The target is a Roadblock/LC7 domain-containing protein from an Acidimicrobiia bacterium, possibly just one domain of it. Its binding site spans an exposed strand, the flanking loops and one face of a helix.

Target sequence: MAAVSPEFEELATDLGQRIVEAGLRGLVLRFGDQTRIVGVADRMPPAATLEAPLDELLAVLLGQRTAEEMRALRWIGNPEPYIELLASS

The binder is an antibody Fv, numbered sequentially along each chain.

Starting design: VH: EVQLVESGGGLVQPGGSLRLSCAASGFTLDDSSIHWVRQAPGKGLEWVASITPLVGLTSYADSVKGRFTISADTSKNTAYLQMNSLRAEDTAVYYCARDEVRIRPFVLILNRKGLAYWGQGTLVTVSS VL: DIQMTQSPSSLSASVGDRVTITCRASQSIGLAVAWYQQKPGKAPKLLIYSASRLHSGVPSRFSGSRSGTDFTLTISSLQPEDFATYYCQQYSLDSYTFGQGTKVEIK

The two are predicted to dock like this:
């Protein structure tokens, strides 16, 4: 199995910071057998989940997807605050 | 040394309640997901519940939702399973088990390596 | 919930045999499968995680593989200490379903 790239991990950290600064609850990213909670807040559970292949998540984090394309991905919970955040970068 | 020690098992009547404890040593609950897994006598393994204490994230098997509550007290490095409205089919050895998490700035990495550490189990018998 | 259908439920084998045990997931779960060994009166031990990654300290005769939603645990040359019950488990953030187990017995 290929390791998750350092580029992805840095982008996930940046998103997590932006989630916290926006006052949002965390977002779960699921890809393959991997799970990340981005925007970790002490004792505050995440509010939504985005499940997609790693290359698709990377494209989202790099700003290569429109709001409509992001909305078409598999979400659990309300995706709109996170789509708005990702689109504003 | 990583250790998990379950306690609180015993005999209880149907409809009763019991609280199990999972005392952890050699690691902190904040870098862990803690699971309860049960095994009825002569039967296979059944996942019951999990908690990731750092973020307060919990999950439950359908068979126990609404009856069981998993929790953690990080100051005591102990996880708990509160079991209410007990039924005969809840009779089992209850294990606690740990999957590690990794904490990075603003990111928590979960479900990394399976349940590598297990306690010895505690027996719960639900019988009239 | 995702179902894990494990087969066979039991098998008899001799020391030195190649043993395979399979699990089928009821839907796609990627590589999120672990395998455990359990001996009577003992807690399970982790063998394999991420479908094919060997847990630290586990002998190299154990291996795991995936084909679609079918997952296989292989013991290349069965040893006397390998007579035990084996379980697969799918794992995710919100469910962690086990297969029903495979008892490996001495022939």
């Amino acid at each position: 199995m290929a390791a998750v790239s350092p580029e992805f991990e840095e982008l996930a950290t940046d998103l997590g910071q932006r989630i916290v600064e926006a006052g949002l609850r965390g977002l779960v990213l699921r890809f393959g057998d991997q799970t990340r909670i981005v925007g970790v807040a002490d004792r505050m559970p995440p509010a939504a989940t985005l499940e997609a292949p790693l290359d698709e998540l990377l494209a989202v984090l790099l700003g290569q997807r429109t709001a409509e394309e992001m909305r078409a991905l598999r979400w659990i919970g309300n995706p709109e605050p996170y789509i708005e955040l990702l689109a504003s970068s | 040394e990583v250790q998990l020690v379950e306690s609180g098992g015993g005999l209880v009547q149907p409809g009763g309640s019991l609280r199990l404890s999972c005392a952890a040593s050699g690691f902190t609950l904040d870098d862990s997901s803690i699971h309860w897994v049960r095994q009825a006598p002569g039967k296979g393994l059944e996942w019951v519940a999990s908690i990731t204490p750092l973020v307060g994230l919990t999950s439950y098997a359908d068979s126990v939702k609404g009856r069981f509550t998993i929790s953690a007290d990080t100051s005591k490095n102990t996880a708990y399973l509160q079991m209410n409205s007990l039924r005969a089919e809840d009779t089992a050895v209850y294990y606690c088990a740990r999957d590690e998490v990794r904490i990075r700035p603003f990111v928590l990495i979960l479900n990394r390596k399976g349940l590598a550490y297990w306690g010895q189990g505690t027996l719960v018998t639900v019988s009239s | 919930d995702i179902q894990m259908t494990q087969s066979p439920s039991s098998l008899s084998a001799s020391v030195g045999d190649r043993v395979t045990i399979t699990c089928r997931a009821s839907q796609s779960i990627g590589l999120a499968v672990a395998w455990y060994q359990q001996k009577p009166g003992k807690a399970p031990k982790l063998l394999i995680y991420s479908a094919s990654r060997l847990h630290s300290g586990v002998p190299s005769r154990f291996s795991g593989s995936r084909s679609g939603t079918d997952f296989t645990l292989t013991i290349s040359s069965l040893q006397p200490e390998d007579f035990a019950t084996y379980y697969c488990q799918q794992y995710s953030l919100d469910s962690y379903t086990f297969g029903q187990g495979t008892k490996v017995e001495i022939k």

At the start, heavy-chain CDR-H3 pairs backbone to backbone with the target between T35 and V40, and its F106 rests against the target helix at G16, Q17 and V20. CDR-H1 and CDR-H2 meet the target loop around R43, while the light chain reaches target M1 and D33.

Plausible as they may look, all structures and binding outcomes here are computed, not measured. Each variant is built on the best design so far, called the reference.

## Variant 1

Is heavy-chain R102->E / light-chain L31->S / light-chain L93->T predicted to leave binding unchanged?

Result: No, predicted binding goes up.

In CDR-L1, the smaller S31 gives up leucine's contact with target M1 and grazes target D33. In CDR-L3, T93 newly brushes target R30. Heavy-chain position 102 makes no lasting contact with either charge, but nearby R104 gains a salt bridge to target E9. No single mutation can be credited, and all three carry forward as the new reference.

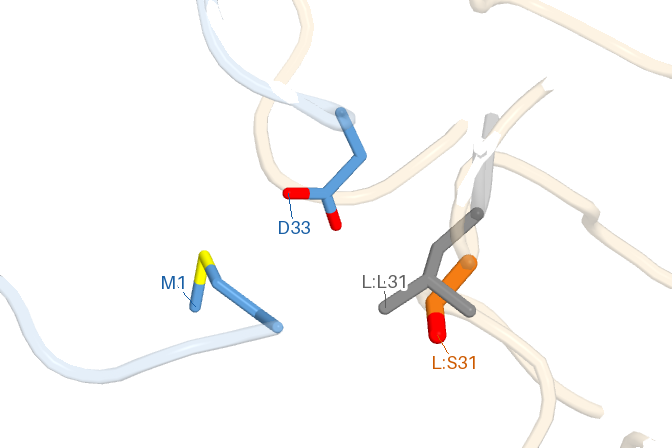
Light-chain L31->S near target M1 and D33, with the old side chain gray, the new one orange and target residues blue. Dashes in these pictures mark polar contacts in a single prediction; only those that persist from model to model count as bonds in the text.

## Variant 2

Compare heavy-chain L54->K / heavy-chain G56->N / light-chain S92->K / light-chain S95->P with the reference: which is predicted to bind more tightly?

Result: The variant.

In CDR-H2, K54 adds a salt bridge to target D42 and still pairs with the backbone of target R43, against which N56 now rests. In CDR-L3, K92 reaches target E51, while P95 stays off the target. Matching lysines to acidic residues plausibly helps, even though heavy-chain V55 loses its backbone bond to target M44 and heavy-chain R104 nears the like-charged target R36. All four mutations enter the reference.

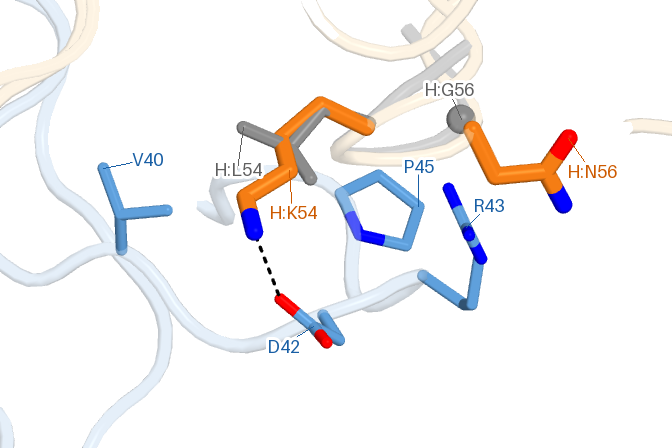
Heavy-chain L54->K / G56->N beside target D42 and R43.

## Variant 3

What is the expected binding outcome of heavy-chain R104->K / heavy-chain F106->Y / heavy-chain V107->Y / light-chain G30->Y?

Result: Likely impaired relative to the reference, which stays.

K104 keeps the bridge to target E9, and Y106 keeps phenylalanine's contacts. Y107 goes beyond valine's contact with target V38 to hydrogen-bond with target E9 and R36, while light-chain Y30 meets target G32 and D33. These added contacts do not explain the decline, although light-chain K92 does approach the like-charged target R30.

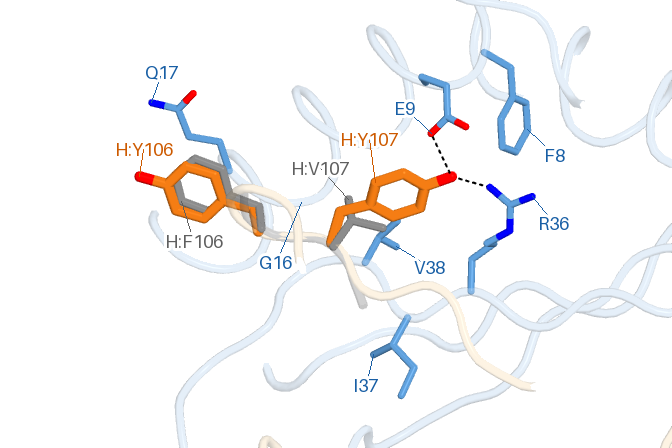
Heavy-chain F106->Y / V107->Y among target E9, G16, Q17, R36 and V38.

## Variant 4

Going by predicted binding, would you regret ordering heavy-chain L57->M / heavy-chain R112->S / light-chain G30->S?

Result: Not really; predicted binding is unchanged.

The flexible M57 keeps leucine's contact with target P46 and also reaches target I37. Light-chain S30 meets target G32, and heavy-chain position 112 remains off the target. Heavy-chain R104 loses both its bridge to target E9 and its proximity to target R36. Gains and losses may cancel, and the reference stands.

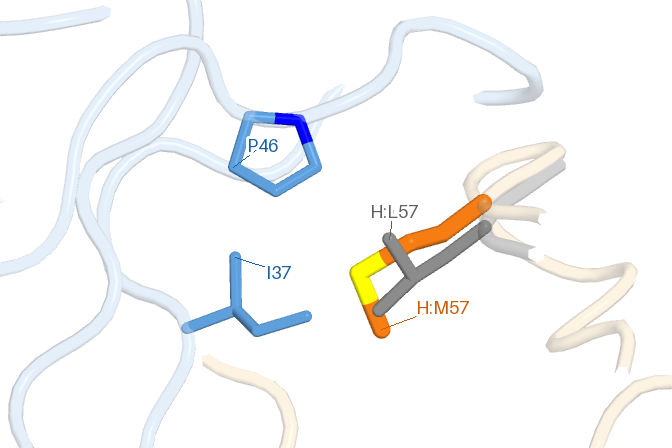
Heavy-chain L57->M beside target I37 and P46.

## Variant 5

Is heavy-chain P105->D / L108->F / I109->T a predicted improvement or a regression in binding?

Result: A large regression, so it is dropped.

In CDR-H3, D105 only skims target T13, as proline does. F108 keeps the backbone pairing and side-chain contact with target I37 and adds target V40. T109 stays against target R36 and gains a hydrogen bond to it. Nothing in these contacts accounts for so steep a fall.

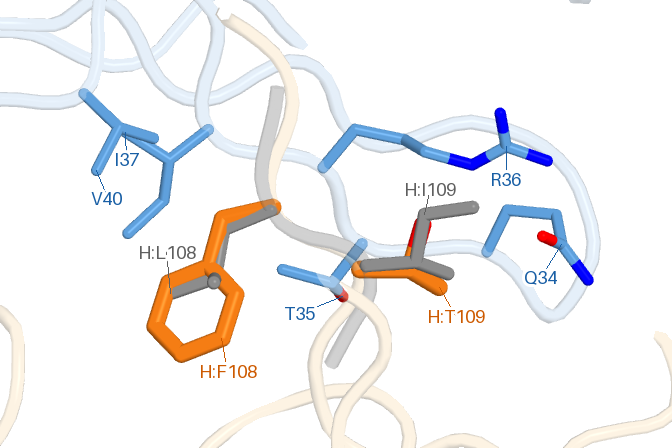
Heavy-chain L108->F / I109->T along target R36, I37 and V40.

## Variant 6

True or false: heavy-chain K54->Y / N56->D / R104->L strengthens predicted binding.

Result: False; it is essentially unchanged.

Y54 trades the bridge to target D42 for contact with the hydrophobic target V40, keeping its backbone bond to target R43. D56 lies against that arginine much as asparagine does. L104 cannot bridge to target E9, but it also removes a positive charge near target R36. Neither bridge appears indispensable. The reference is retained.

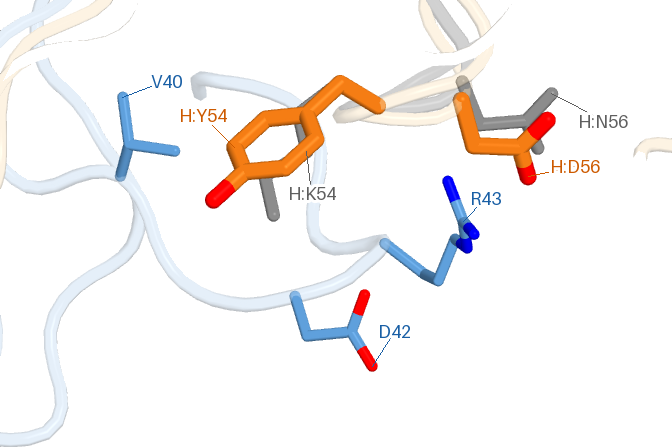
Heavy-chain K54->Y / N56->D near target V40, D42 and R43.

## Variant 7

Should we expect heavy-chain L108->I / I109->E / L110->I to leave binding unchanged?

Result: Yes, unchanged in the prediction, and the reference stays.

I108 and I110 preserve the backbone bonds and side-chain contacts along target T35 and I37, with I108 also reaching target V40. Isoleucine matches leucine in size and hydrophobicity, which probably explains the tolerance. E109 remains against target R36 and adds a salt bridge, without a net gain for the set.

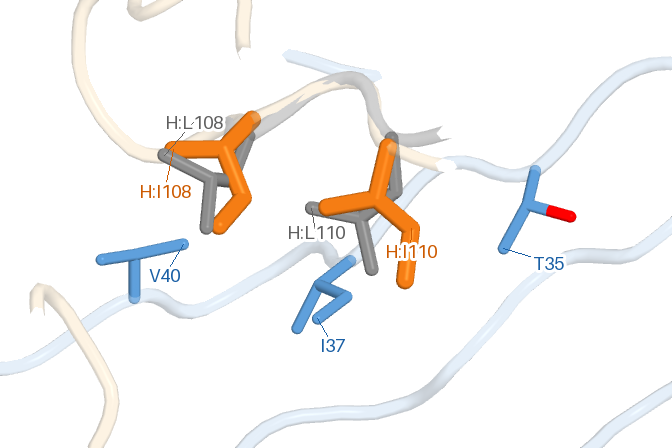
Heavy-chain L108->I / L110->I beside target T35, I37 and V40.

## Variant 8

Which binds more tightly in the model, the reference or heavy-chain R104->E / heavy-chain V107->I / light-chain A32->G / light-chain Y91->T?

Result: Neither; they look equivalent, so the reference remains.

E104 no longer engages target E9, as expected for two acidic groups. I107 shifts from target V38 to target A12, T13 and R36, suggesting room for a slightly larger aliphatic side chain. Light-chain G32, lacking alanine's methyl, only grazes target D33, and light-chain position 91 has no lasting contact before or after.

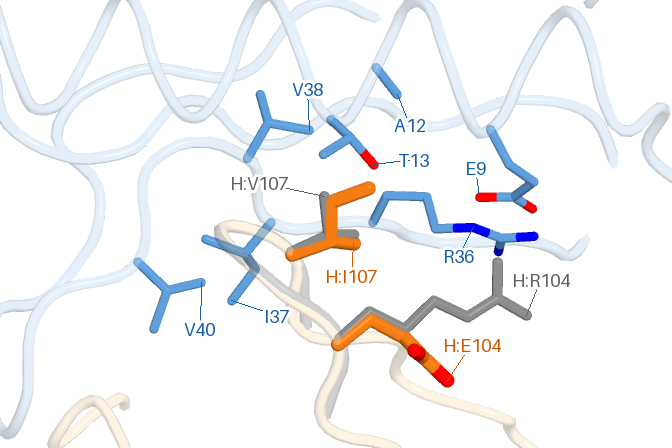
Heavy-chain V107->I / R104->E near target E9, A12, T13 and R36.

## Variant 9

How is heavy-chain N56->S / light-chain K92->T / light-chain T93->K expected to affect binding?

Result: Likely comparable to the reference, which is kept.

S56 still rests against target R43. Light-chain T92 gives up the bridge to target E51, but K93 takes it over, lying against target R30 and near the like-charged target R74. Either CDR-L3 position seems able to supply the positive charge.

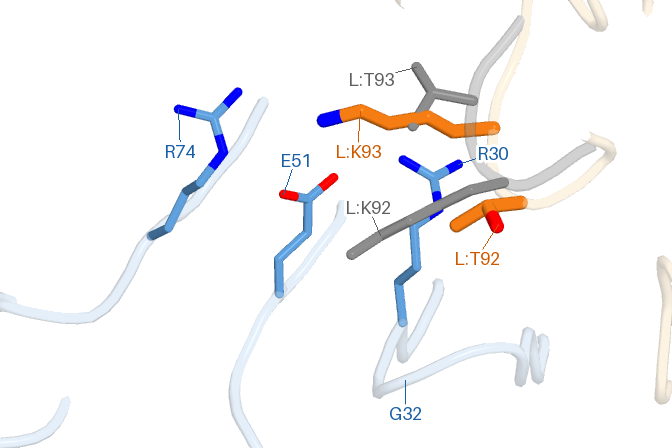
Light-chain K92->T / T93->K near target R30, E51 and R74.

## Variant 10

Would the binding prediction make you regret ordering heavy-chain K54->Y / heavy-chain R104->L / light-chain G30->S?

Result: Not really; predicted binding holds level.

Y54 settles against target V40, losing both the bridge to target D42 and the backbone bond to target R43. Heavy-chain N56 also leaves that arginine, and L104 merely skims target E9. Light-chain S30 meets target G32 and hydrogen-bonds to the backbone of target D33, perhaps compensating. The reference stands.

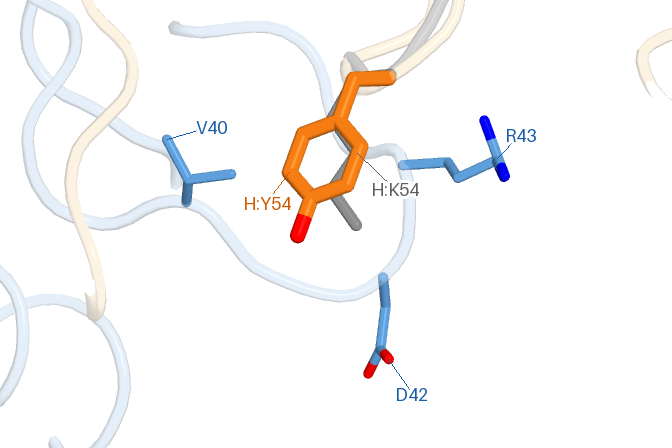
Heavy-chain K54->Y beside target V40, D42 and R43.

## Variant 11

For predicted binding, is heavy-chain P53->N / L57->E / N111->L an improvement or a regression?

Result: Neither; it performs on par and is not adopted.

N53 keeps the hydrogen bond to target R43, which uses the binder's backbone and so need not depend on proline. E57 still lies against target P46, presumably through its methylene groups. L111 loses asparagine's faint contacts with target D33 and T35. Elsewhere, heavy-chain T74 gains a hydrogen bond to target R43, while heavy-chain L110 slips off target I37.

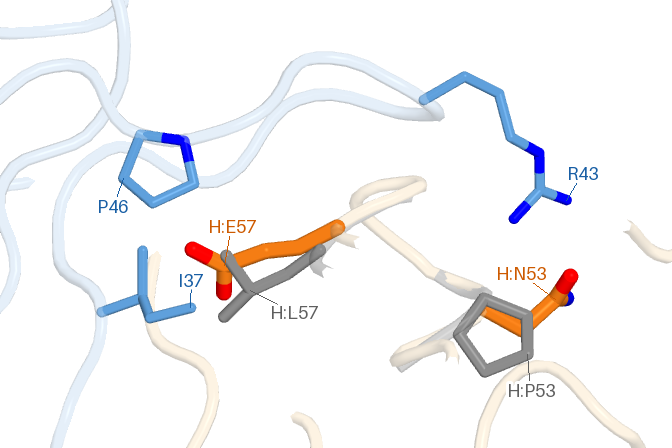
Heavy-chain L57->E / P53->N near target P46 and R43.

## Variant 12

True or false: heavy-chain K54->Y / L57->M / F106->G / N111->S is predicted to strengthen binding.

Result: False; predicted binding gets much weaker, and the variant is dropped.

G106 has no ring to cover target G16, Q17 and V20, and it keeps the backbone bond to target G39 but not V40. Y54 again trades its polar contacts for target V40, M57 adds target I37, and S111 makes no lasting contact. Because Y54 and M57 both appear in neutral variants and position 111 is peripheral, the missing ring is the likeliest cause.

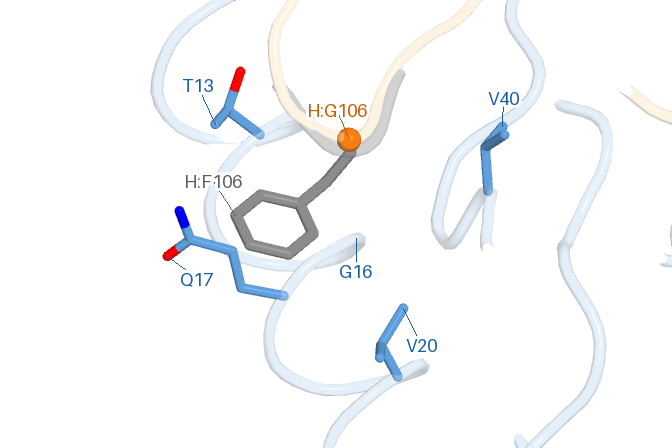
Heavy-chain F106->G opposite target G16, Q17, V20 and V40.

## Variant 13

Does heavy-chain P53->H / K54->R / L110->R leave predicted binding unchanged?

Result: No, it goes down sharply, and the reference stays.

H53 keeps the backbone bond to target R43 and adds side-chain contact, while R54 reproduces lysine's interactions with target D42 and R43. R110 still pairs with target T35 but leaves target I37. That contact also disappears harmlessly in variant 11, so a long, charged side chain beside the hydrophobic isoleucine is the more plausible problem, though this is not isolated.

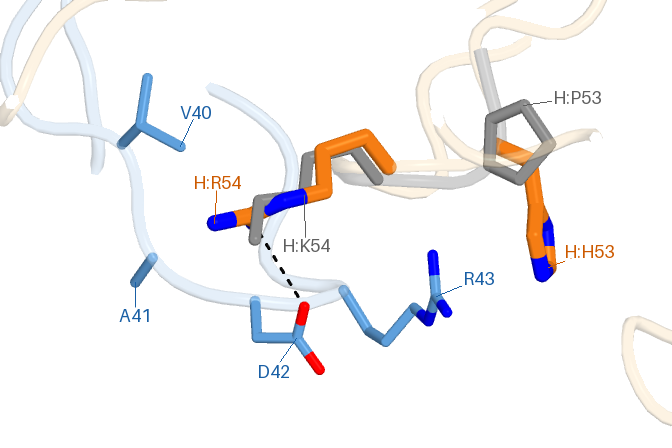
Heavy-chain K54->R / P53->H beside target D42 and R43.

## Variant 14

Compare heavy-chain V55->W / heavy-chain V107->F / light-chain S50->R with the reference: which is expected to bind more tightly?

Result: The reference, by a wide margin, so it stays.

The variant cannot be placed reliably on the target, leaving its contacts unknown. In the reference, V55 lightly touches target I37 and the loop from V40 to P45, V107 sits against target V38, and light-chain S50 grazes target D33. Every replacement is much larger, so crowding is a reasonable guess.

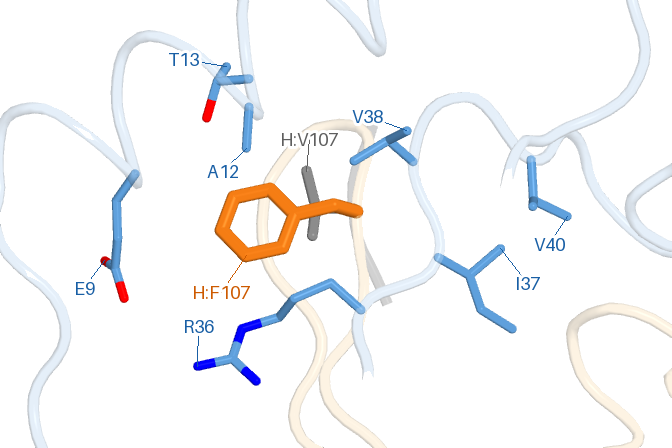
Heavy-chain V107->F with target A12, R36 and V38.

## Variant 15

What binding outcome is expected from heavy-chain P105->L / light-chain I29->T / light-chain G30->S?

Result: Likely comparable to the reference, which is retained.

L105 skims target T13 just as proline does, so proline seems dispensable here. Light-chain T29 loses a faint contact with target G32, while S30 meets that glycine and hydrogen-bonds to the backbone of target D33. These exchanges at the rim appear to matter little.

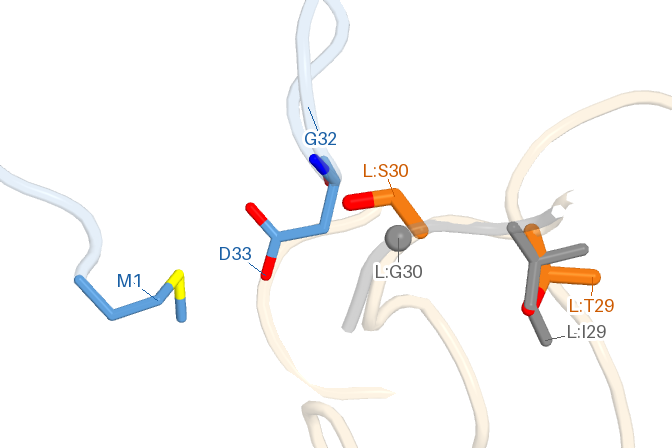
Light-chain G30->S / I29->T near target G32 and D33.

## Variant 16

On predicted binding, is heavy-chain K54->Y / heavy-chain R104->L / heavy-chain A116->V / light-chain G30->S an order you would regret?

Result: Not really; the prediction is unchanged, as is the reference.

As in variant 10, Y54 moves to target V40, L104 gives up the bridge to target E9, and light-chain S30 bonds to the backbone of target D33. The only additional mutation, A116->V in CDR-H3, makes no lasting target contact and appears neutral.

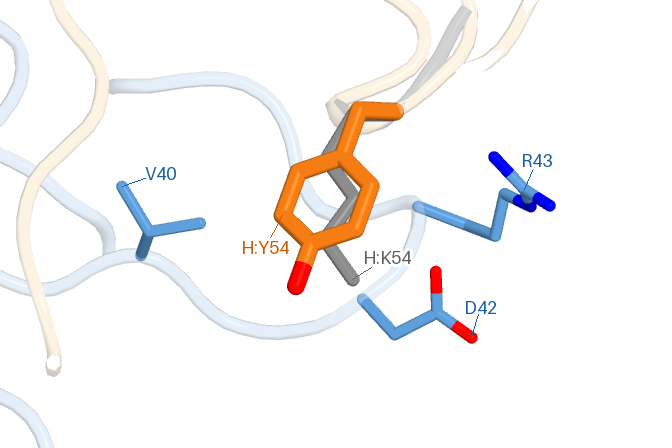
Heavy-chain K54->Y near target V40, D42 and R43.

## Variant 17

Is heavy-chain D30->P / R104->G / F106->Y / L108->R modelled as an improvement or a regression in binding?

Result: A large regression, and it is dropped.

The antibody adopts a different pose. P30 loses the salt bridge to target R43, G104 loses the one to target E9, and Y106 makes no lasting contact. R108 abandons target I37 to bridge with target D14, close to the like-charged target R18. Since Y106 stays in place in variant 3 and position 104 tolerates varied residues, the charge at 108 and the loss of D30 are the stronger suspects.

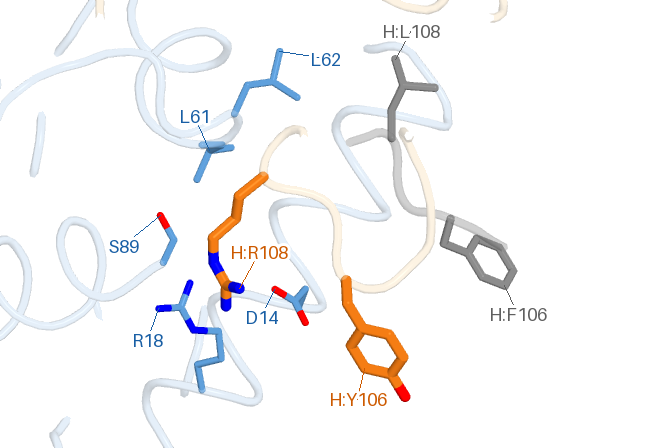
Heavy-chain L108->R / F106->Y near target D14 and R18, with the old binder laid onto the new pose.

## What the predictions favor

The best design overall is variant 2, with a confidently modelled interface and better predicted binding than the start. It carries heavy-chain L54->K / G56->N / R102->E and light-chain L31->S / S92->K / L93->T / S95->P.

Final design: VH: EVQLVESGGGLVQPGGSLRLSCAASGFTLDDSSIHWVRQAPGKGLEWVASITPKVNLTSYADSVKGRFTISADTSKNTAYLQMNSLRAEDTAVYYCARDEVEIRPFVLILNRKGLAYWGQGTLVTVSS VL: DIQMTQSPSSLSASVGDRVTITCRASQSIGSAVAWYQQKPGKAPKLLIYSASRLHSGVPSRFSGSRSGTDFTLTISSLQPEDFATYYCQQYKTDPYTFGQGTKVEIK

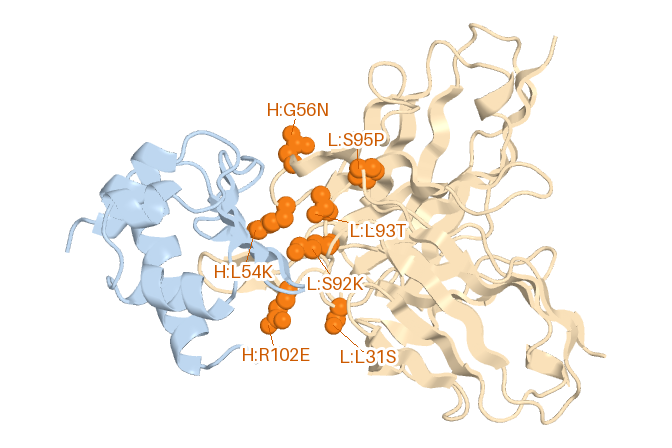
The whole final complex, with the target pale blue, the binder pale orange and side chains that differ from the start as orange spheres.

The predictions favor an interface carried by heavy-chain 106 to 110, paired backbone to backbone with the target from T35 to V40. They prefer phenylalanine at 106 against the target helix, valine or isoleucine at 107, and leucine or isoleucine at 108 and 110 beside target I37. Position 109 accepts isoleucine or glutamate against target R36.

Around this core, the best design places heavy-chain D30 opposite target R43, and a light-chain lysine at 92 opposite target E51, a role that 93 can also fill. Heavy-chain 54 takes lysine toward target D42 or tyrosine toward target V40, while heavy-chain 56, 57 and 104 are permissive.

The changes to avoid, each seen only alongside other mutations, are removing the ring at heavy-chain 106, placing aromatics at 55, 107 or 108, and putting arginine at 108 or 110. Extra contacts alone do not reliably improve predicted binding; the models favor a well-fitting hydrophobic core on the target strand, with complementary charges around it.